The target was the human UPF0696 protein C11orf68, and the binder was an 82-residue minibinder.

Target sequence: EDGFTAEHLAAEAMAADMDPWLVFDARTTPATELDAWLAKYPPSQVTRYGDPGSPNSEPVGWIAVYGQGYSPNSGDVQGLQAAWEALQTSGRPITPGTLRQLAITHHVLSGKWLMHLAPGFKLDHAWAGIARAVVEGQLQVAKVSPRAKEGGRQVICVYTDDFTDRLGVLEADSAIRAAGIKCLLTYKPDVYTYLGIYRANRWHLCPTLYESRFQLGGSARGSRVLDRANNVELT

Starting binder: SETIEVTVTEETSPEEVAEEIVKALEEGAEKVRLTAYGREAIERALEAIIEVAKRLGRKVRITVTIETEDGKKKYIITISLE

Predicted starting complex, target first:
């Protein structure tokens, strides 16, 4: 019955993906226009369905910024999904290593750092810092959810292109911290998202590979990163 | 208050680095500091640290500092026992 919860979350994600996105694309838009764009579309004010008084009159699924080097490559998602279904009926054990191998085999290697913030100045300030880091080339691509009517927390996703590349994941964490972000970050490979595997799943898989906690101290500002698979805390 | 310094390169054996770290910590070093330049070197350093945790059977505390030096990423990893 875990499929009901995962199926519901997948349907909500599909709806947001299919609605229009507000995009600042550094590949086609001068960097000097970024500040005006950020002022026009603060994520705490862009509404999911275009409420009166918001800067958008139409639904917005996501607000995104694409860096100069962004090159979309989702990999073989259809093959991944087919292999996943075959695996589920095969009787073979499903483990974190199984998911990693599926992701490698089908070249579905992207993942993302996630942060959850309440609507308001902190969210808008964090998003602006992330957006600038993307346009300046320290990060590749990021998106933020629009404001929901019920006023729940919003999510910023900061993508990396290969979750098996620990260095690249750690470099993205460092770039997020350099943008002044102090909240908890969690890292989830896209393979889990494409297969609809969330915290509550029947295989007891943990979709979060890393946690990053801001840490003030030492010779430079840093973070404590927990590798959940190997029980190693990087502080 | 002894800190042992180790430089890790892309040619460094993670197993040999792990042995050196374990030896230093068992001999009473309070901290071991690894310095690595570049992507391959840091991966070897992280592999070594995982091996250290396995050999010691204890929680290992790691502090990572990332700096840019002449356009290259420099990784400074300080290792201590919990």
């Amino acid at each position: 019955e875990d499929g009901f919860t995962a199926e519901h979350l997948a349907a909500e994600a599909m709806a947001a993906d299919m609605d229009p996105w507000l995009v600042f694309d550094a590949r086609t838009t001068p960097a000097t226009e970024l500040d005006a764009w950020l002022a026009k579309y603060p994520p705490s004010q862009v509404t999911r369905y275009g409420d009166p008084g918001s800067p958008n009159s139409e639904p917005v699924g996501w607000i995104a910024v694409y860096g100069q080097g962004y090159s979309p490559n989702s990999g073989d998602v259809q093959g991944l999904q087919a292999a996943w279904e075959a695996l589920q009926t095969s009787g073979r054990p499903i483990t974190p290593g199984t998911l990693r191998q599926l992701a490698i085999t089908h070249h579905v290697l992207s993942g993302k750092w996630l942060m959850h913030l309440a609507p308001g100045f902190k969210l808008d300030h964090a998003w602006a810092g992330i957006a600038r880091a993307v346009v300046e080339g320290q990060l590749q691509v990021a998106k933020v959810s629009p404001r929901a009517k019920e006023g729940g927390r919003q999510v910023i996703c900061v993508y990396t292109d290969d979750f098996t590349d620990r260095l690249g994941v750690l470099e993205a964490d460092s770039a997020i911290r350099a943008a002044g972000i102090k909240c908890l970050l969690t890292y989830k490979p896209d393979v889990y998202t494409y297969l609809g595997i969330y915290r509550a799943n029947r295989w007891h898989l943990c979709p979060t590979l890393y946690e990053s906690r801001f840490q003030l101290g030492g010779s430079a500002r840093g973070s404590r990163v927990l590798d959940r698979a190997n029980n190693v805390e990087l502080t | 208050s002894e800190t042992i310094e180790v430089t890790v390169t892309e040619e460094t054996s993670p197993e040999e680095v792990a042995e050196e770290i374990v030896k230093a910590l068992e001999e009473g070093a309070e901290k071991v500091r690894l310095t690595a330049y570049g992507r391959e070197a840091i991966e070897r350093a992280l592999e070594a640290i995982i091996e250290v945790a396995k050999r010691l059977g204890r929680k290992v505390r790691i502090t990572v500092t990332i700096e840019t030096e002449d356009g290259k990423k420099k990784y400074i990893i300080t290792i201590s026992l919990e």

The site lay around the target's C-terminal stretch, N231 to T235, where hydrophobic V232 and L234 alternate with polar residues. It also included a helix bearing R166, L167 and L170, an acidic loop with D162 and D165, and the basic R100 and R224. All structures and binding outcomes described here were computed by a prediction model, and none was measured at the bench.

## Mutant 1: R39→L

The edit put leucine in place of an arginine in the binder's second helix. R39 had no assignable contacts, because the starting design, the first incumbent, could not be placed reliably on the target. The R39→L variant was predicted to fare just as poorly. Its placement remained uncertain, and the edit was dropped.

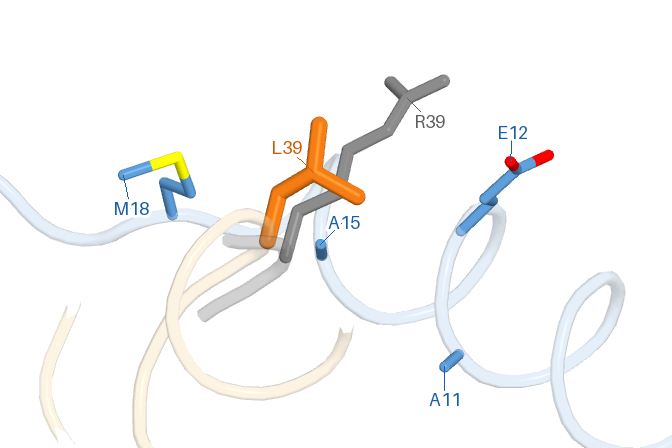
R39→L near target A11, E12, A15 and M18, with the old binder overlaid on the new pose (old side chain gray, new one orange, target residues blue). These views use one predicted model apiece and draw its polar contacts as dashes; the text goes by what most predictions agree on, which may be fewer bonds.

## Mutant 2: I62→V

This edit shortened an isoleucine in the binder's third strand, which likewise had no dependable contacts. With I62→V, the modelled binder did as poorly as before. No clear binding mode emerged, and the starting design stayed.

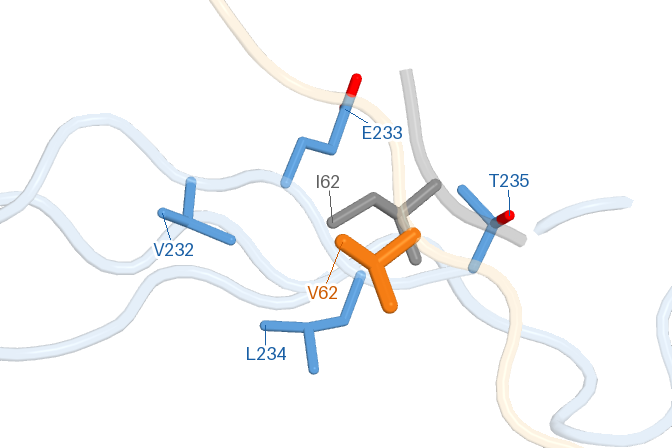
I62→V beside target V232, E233, L234 and T235.

## Mutant 3: L46→W, K59→R

Binder L46 sat in the second helix and K59 in the loop before the third strand, neither with a defined partner. Following L46→W and K59→R, the binder was predicted to bind far more tightly, and it became the incumbent.

It now had a well-defined pose. W46 lay against target R166 and L170, while R59 rested on target L226, N231 and E233 and hydrogen-bonded to N231. The broad indole ring may have supplied an anchor that leucine could not, but this mutant did not separate the two edits.

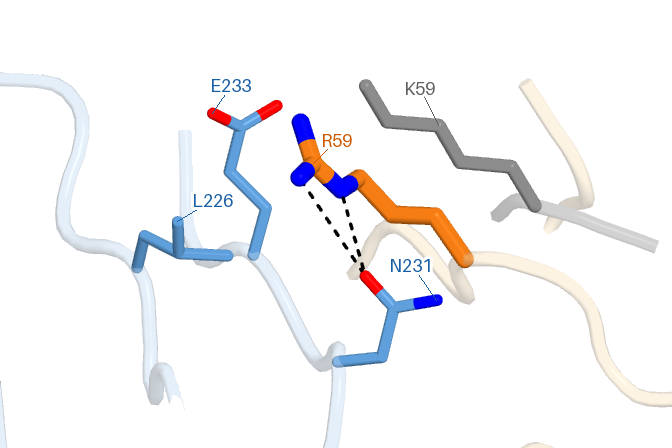
K59→R beside target L226, N231 and E233.

## Mutant 4: R58→Y, I62→V

Binder loop residue R58 had only grazed target N231. I62 had packed against target V232 and L234, its backbone hydrogen-bonded to those of E233 and T235. The variant with both edits lost much of its predicted affinity and was dropped. It no longer docked reliably, so no contacts could show how the edits shared the loss.

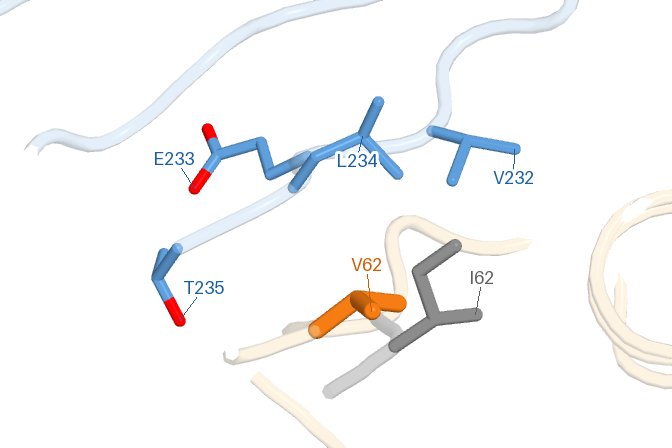
I62→V with target V232, E233, L234 and T235.

## Mutant 5: I62→V

Here the edit came alone, removing a methyl group from the side chain that lay on target V232 and L234. With I62→V, the binder was expected to bind less avidly, and the incumbent stood.

V62 kept the backbone bonds and the L234 contact but no longer packed against V232. Binder R39 and E43 also lost salt bridges to target D165 and R166, and W46 left target L170. Isoleucine's extra bulk probably helped seat the whole binder.

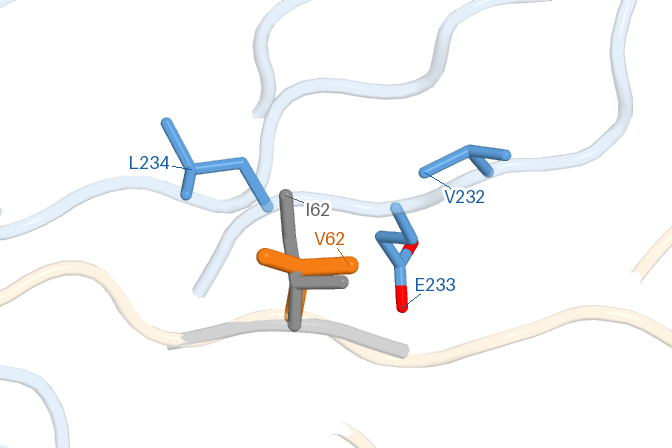
I62→V beside target V232, E233 and L234.

## Mutant 6: V60→S

Serine replaced a third-strand valine whose backbone had paired with target N231 and E233. Following V60→S, predicted binding was far weaker, and the edit was dropped.

S60 made no lasting contact. Binder I42, I49 and R59 lost packing against target L167, V232 and L226, respectively, and new salt bridges elsewhere did not compensate. Serine favors strands less than valine does and buries less surface, which may have undone the pairing.

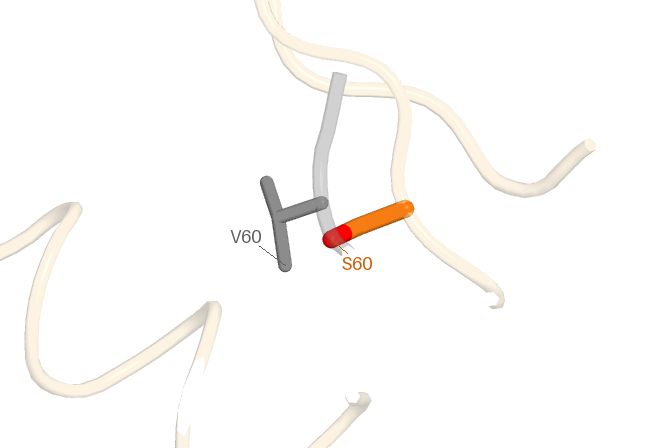
V60→S, with the old binder overlaid on the new pose and no target residue near enough to draw.

## Mutant 7: E51→I, V60→I, V64→I

Binder E51, in the second helix, had no consistent partner. In the third strand, V60 had paired with target N231 and E233, and V64 had touched target L234. The triple variant roughly kept its predicted affinity and was not carried forward.

The isoleucines made the same contacts as the residues they replaced. Elsewhere, binder W46 gained target V232, while I42 lost target L167. The edits were either individually mild or offset one another.

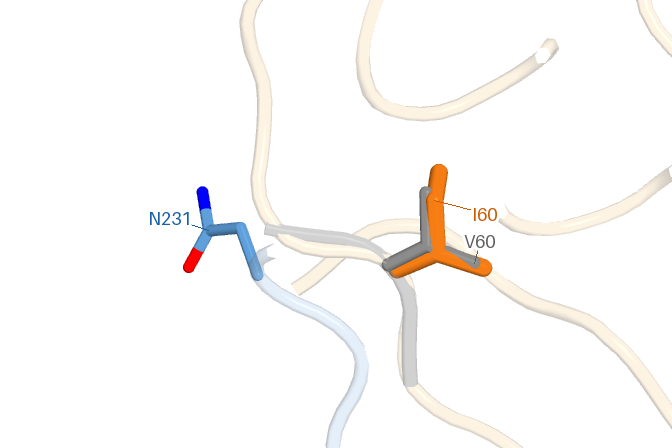
V60→I beside target N231.

## Mutant 8: I66→K

Lysine replaced a third-strand isoleucine that had made no persistent contact with the target. With I66→K, the binder was predicted to bind slightly more avidly, and it became the incumbent. K66 just brushed target E171. A weak attraction between opposite charges could account for the small gain, although no salt bridge appeared.

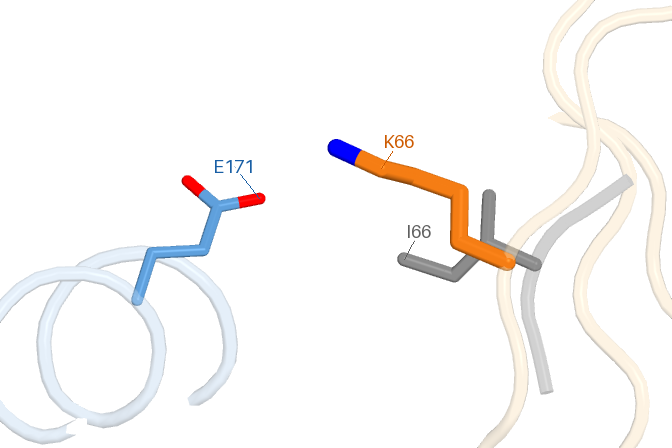
I66→K near target E171.

## Mutant 9: V64→I

This edit enlarged the binder valine that rested on target L234. Following V64→I, modelled binding was slightly tighter, and the mutant became the incumbent.

The pose shifted, leaving I64 in light contact with target R166, L167, L170 and L234. Binder R39 left target D165 and L167 for a salt bridge to D162 and a hydrogen bond to T164, and E43 gained a salt bridge to target R100. The benefit may have come more from this reseating than from I64's own contacts.

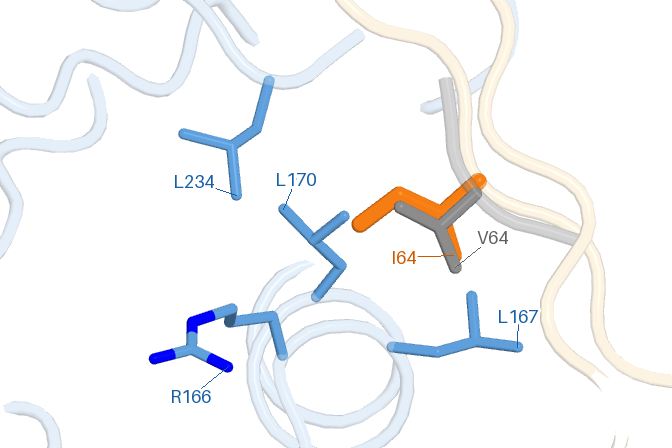
V64→I among target R166, L167, L170 and L234, with the old binder overlaid on the new pose.

## Mutant 10: R58→H, I62→V

In the incumbent, R58 made a backbone hydrogen bond to target N231, and I62 spanned target V232 and L234. The R58→H, I62→V variant suffered a large loss of predicted affinity and was dropped.

H58 scarcely reached N231, and V62 kept its backbone bonds but lost L234. Salt bridges from binder E47 to target R100 and from binder E82 to target R224 also disappeared. Valine again seemed too short to cover both hydrophobic residues, though histidine may have added to the loss.

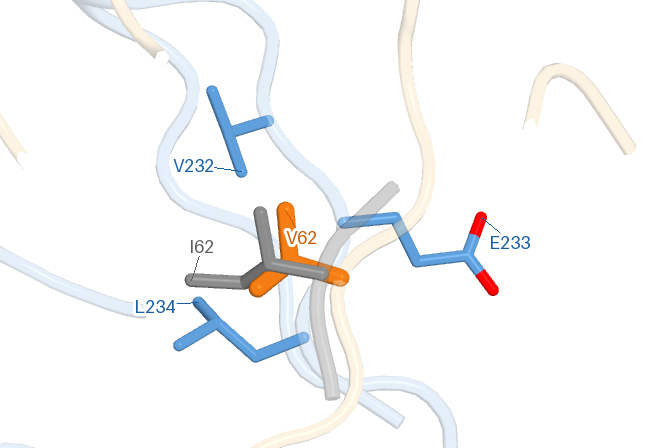
I62→V with target V232, E233 and L234.

## Mutant 11: V60→I

Binder V60, which had met target N231 and E233 through its backbone, was now enlarged on its own. With V60→I, the binder was expected to bind less avidly, so the incumbent stayed.

I60 kept the pairing and added packing against target V232, but binder R58 lost its bond to N231 and E47 its bridge to target R100. The extra bulk perhaps disturbed the surrounding fit, a cost that V64→I may have masked in mutant 7.

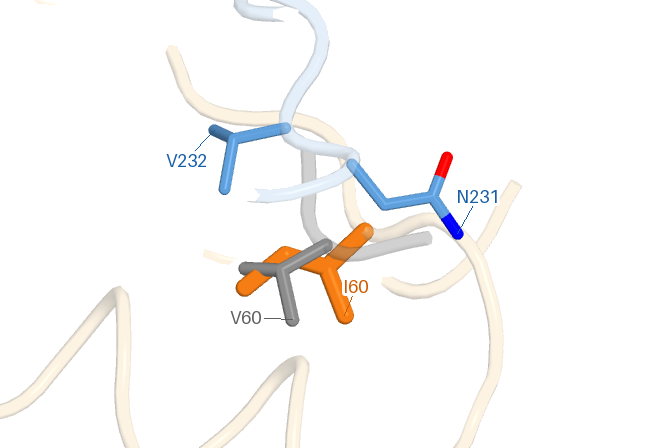
V60→I beside target N231 and V232.

## Mutant 12: R59→K

This edit restored the starting lysine. R59 had lain against target L226, N231 and E233, hydrogen-bonded to N231 and close to the like charges of target R224 and R228. Following R59→K, the binder was predicted to bind about as tightly as the incumbent, which was retained.

K59 gave up L226 and the hydrogen bond but formed a salt bridge with E233 and was no longer near R228. Either basic residue seemed to serve, suggesting that W46 had supplied most of the gain in mutant 3.

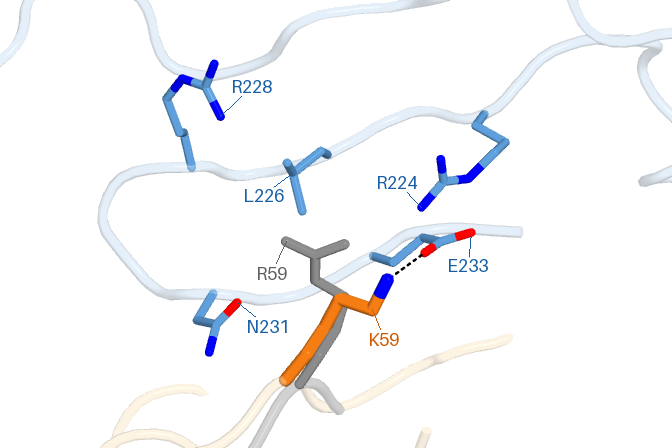
R59→K among target R224, L226, R228, N231 and E233.

## Mutant 13: R39→V, E43→H, Y75→F

On the binder's second helix, R39 had bonded to target D162 and T164, and E43 had bridged target R100 and R166. Fourth-strand Y75 had packed against target L167 and hydrogen-bonded to its backbone and to D165. The triple variant lost predicted affinity and was dropped.

In a shifted pose, V39 had no stable partner, H43 only grazed T164, and F75 kept the packing but lacked the hydroxyl for hydrogen bonding. New hydrophobic contacts elsewhere apparently did not repay the lost polar ones, though no single edit could be blamed.

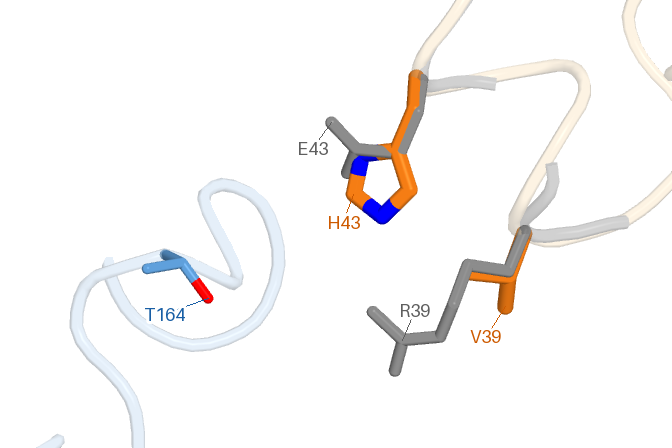
E43→H and R39→V near target T164, with the old binder overlaid on the new pose.

## Mutant 14: V60→I, I62→V

These edits swapped two binder residues that had paired with the target backbone from N231 to T235, with I62 also covering V232 and L234. With the swap, the binder was predicted to bind far less avidly, and the incumbent stood.

The backbone bonds survived, but both side chains now met V232 and neither met L234. Binder W46 and I49 lost V232, and E47 lost target R100. Since composition was unchanged, the placement of bulk appeared to matter.

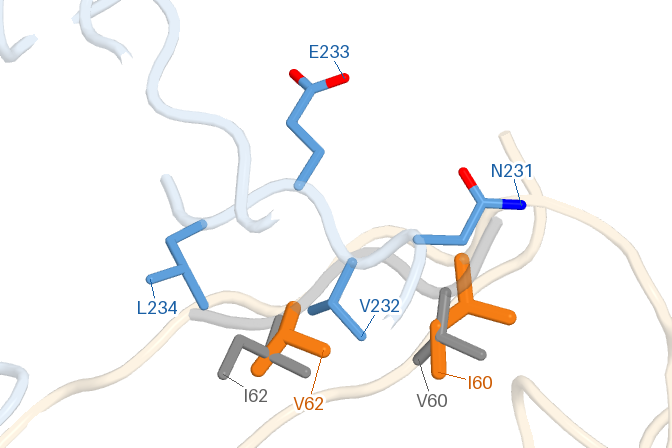
I62→V and V60→I beside target N231, V232, E233 and L234.

## What the target wanted

The best design was mutant 9, which carried L46→W, K59→R, V64→I and I66→K. It had a confidently modelled interface and was predicted to bind far better than the start.

Final binder: SETIEVTVTEETSPEEVAEEIVKALEEGAEKVRLTAYGREAIERAWEAIIEVAKRLGRRVRITITKETEDGKKKYIITISLE

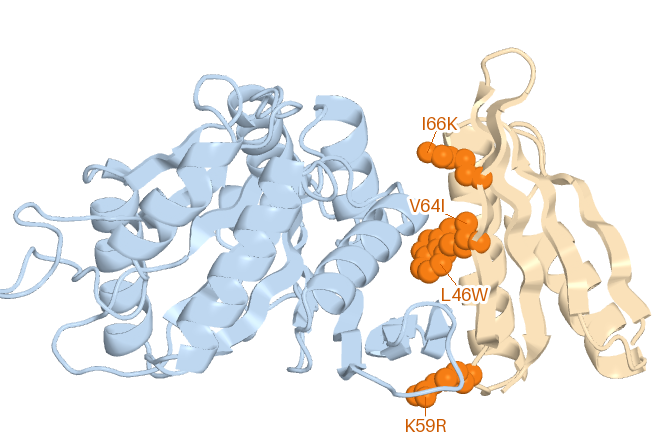
The final complex, with the target pale blue, the binder pale orange and side chains changed from the start as orange spheres.

The predictions favored a binder strand paired with target N231 to T235, with valine at binder position 60 and isoleucine at 62 to cover target V232 and L234. Beside it, they favored a large aromatic at 46, lying on target R166 and V232, and accepted either arginine or lysine at 59. Isoleucine at 64 and lysine at 66 each added a little.

Around this core, the favored design matched charges: binder R39 to target D162, E43 to target R100 and R166, and E47 to target R100, with the Y75 hydroxyl bonding to target D165 and L167. The predictions disfavored shortening binder I62, placing serine or an unaccompanied isoleucine edit at 60, and replacing R39, E43 and Y75 together at the expense of their polar bonds.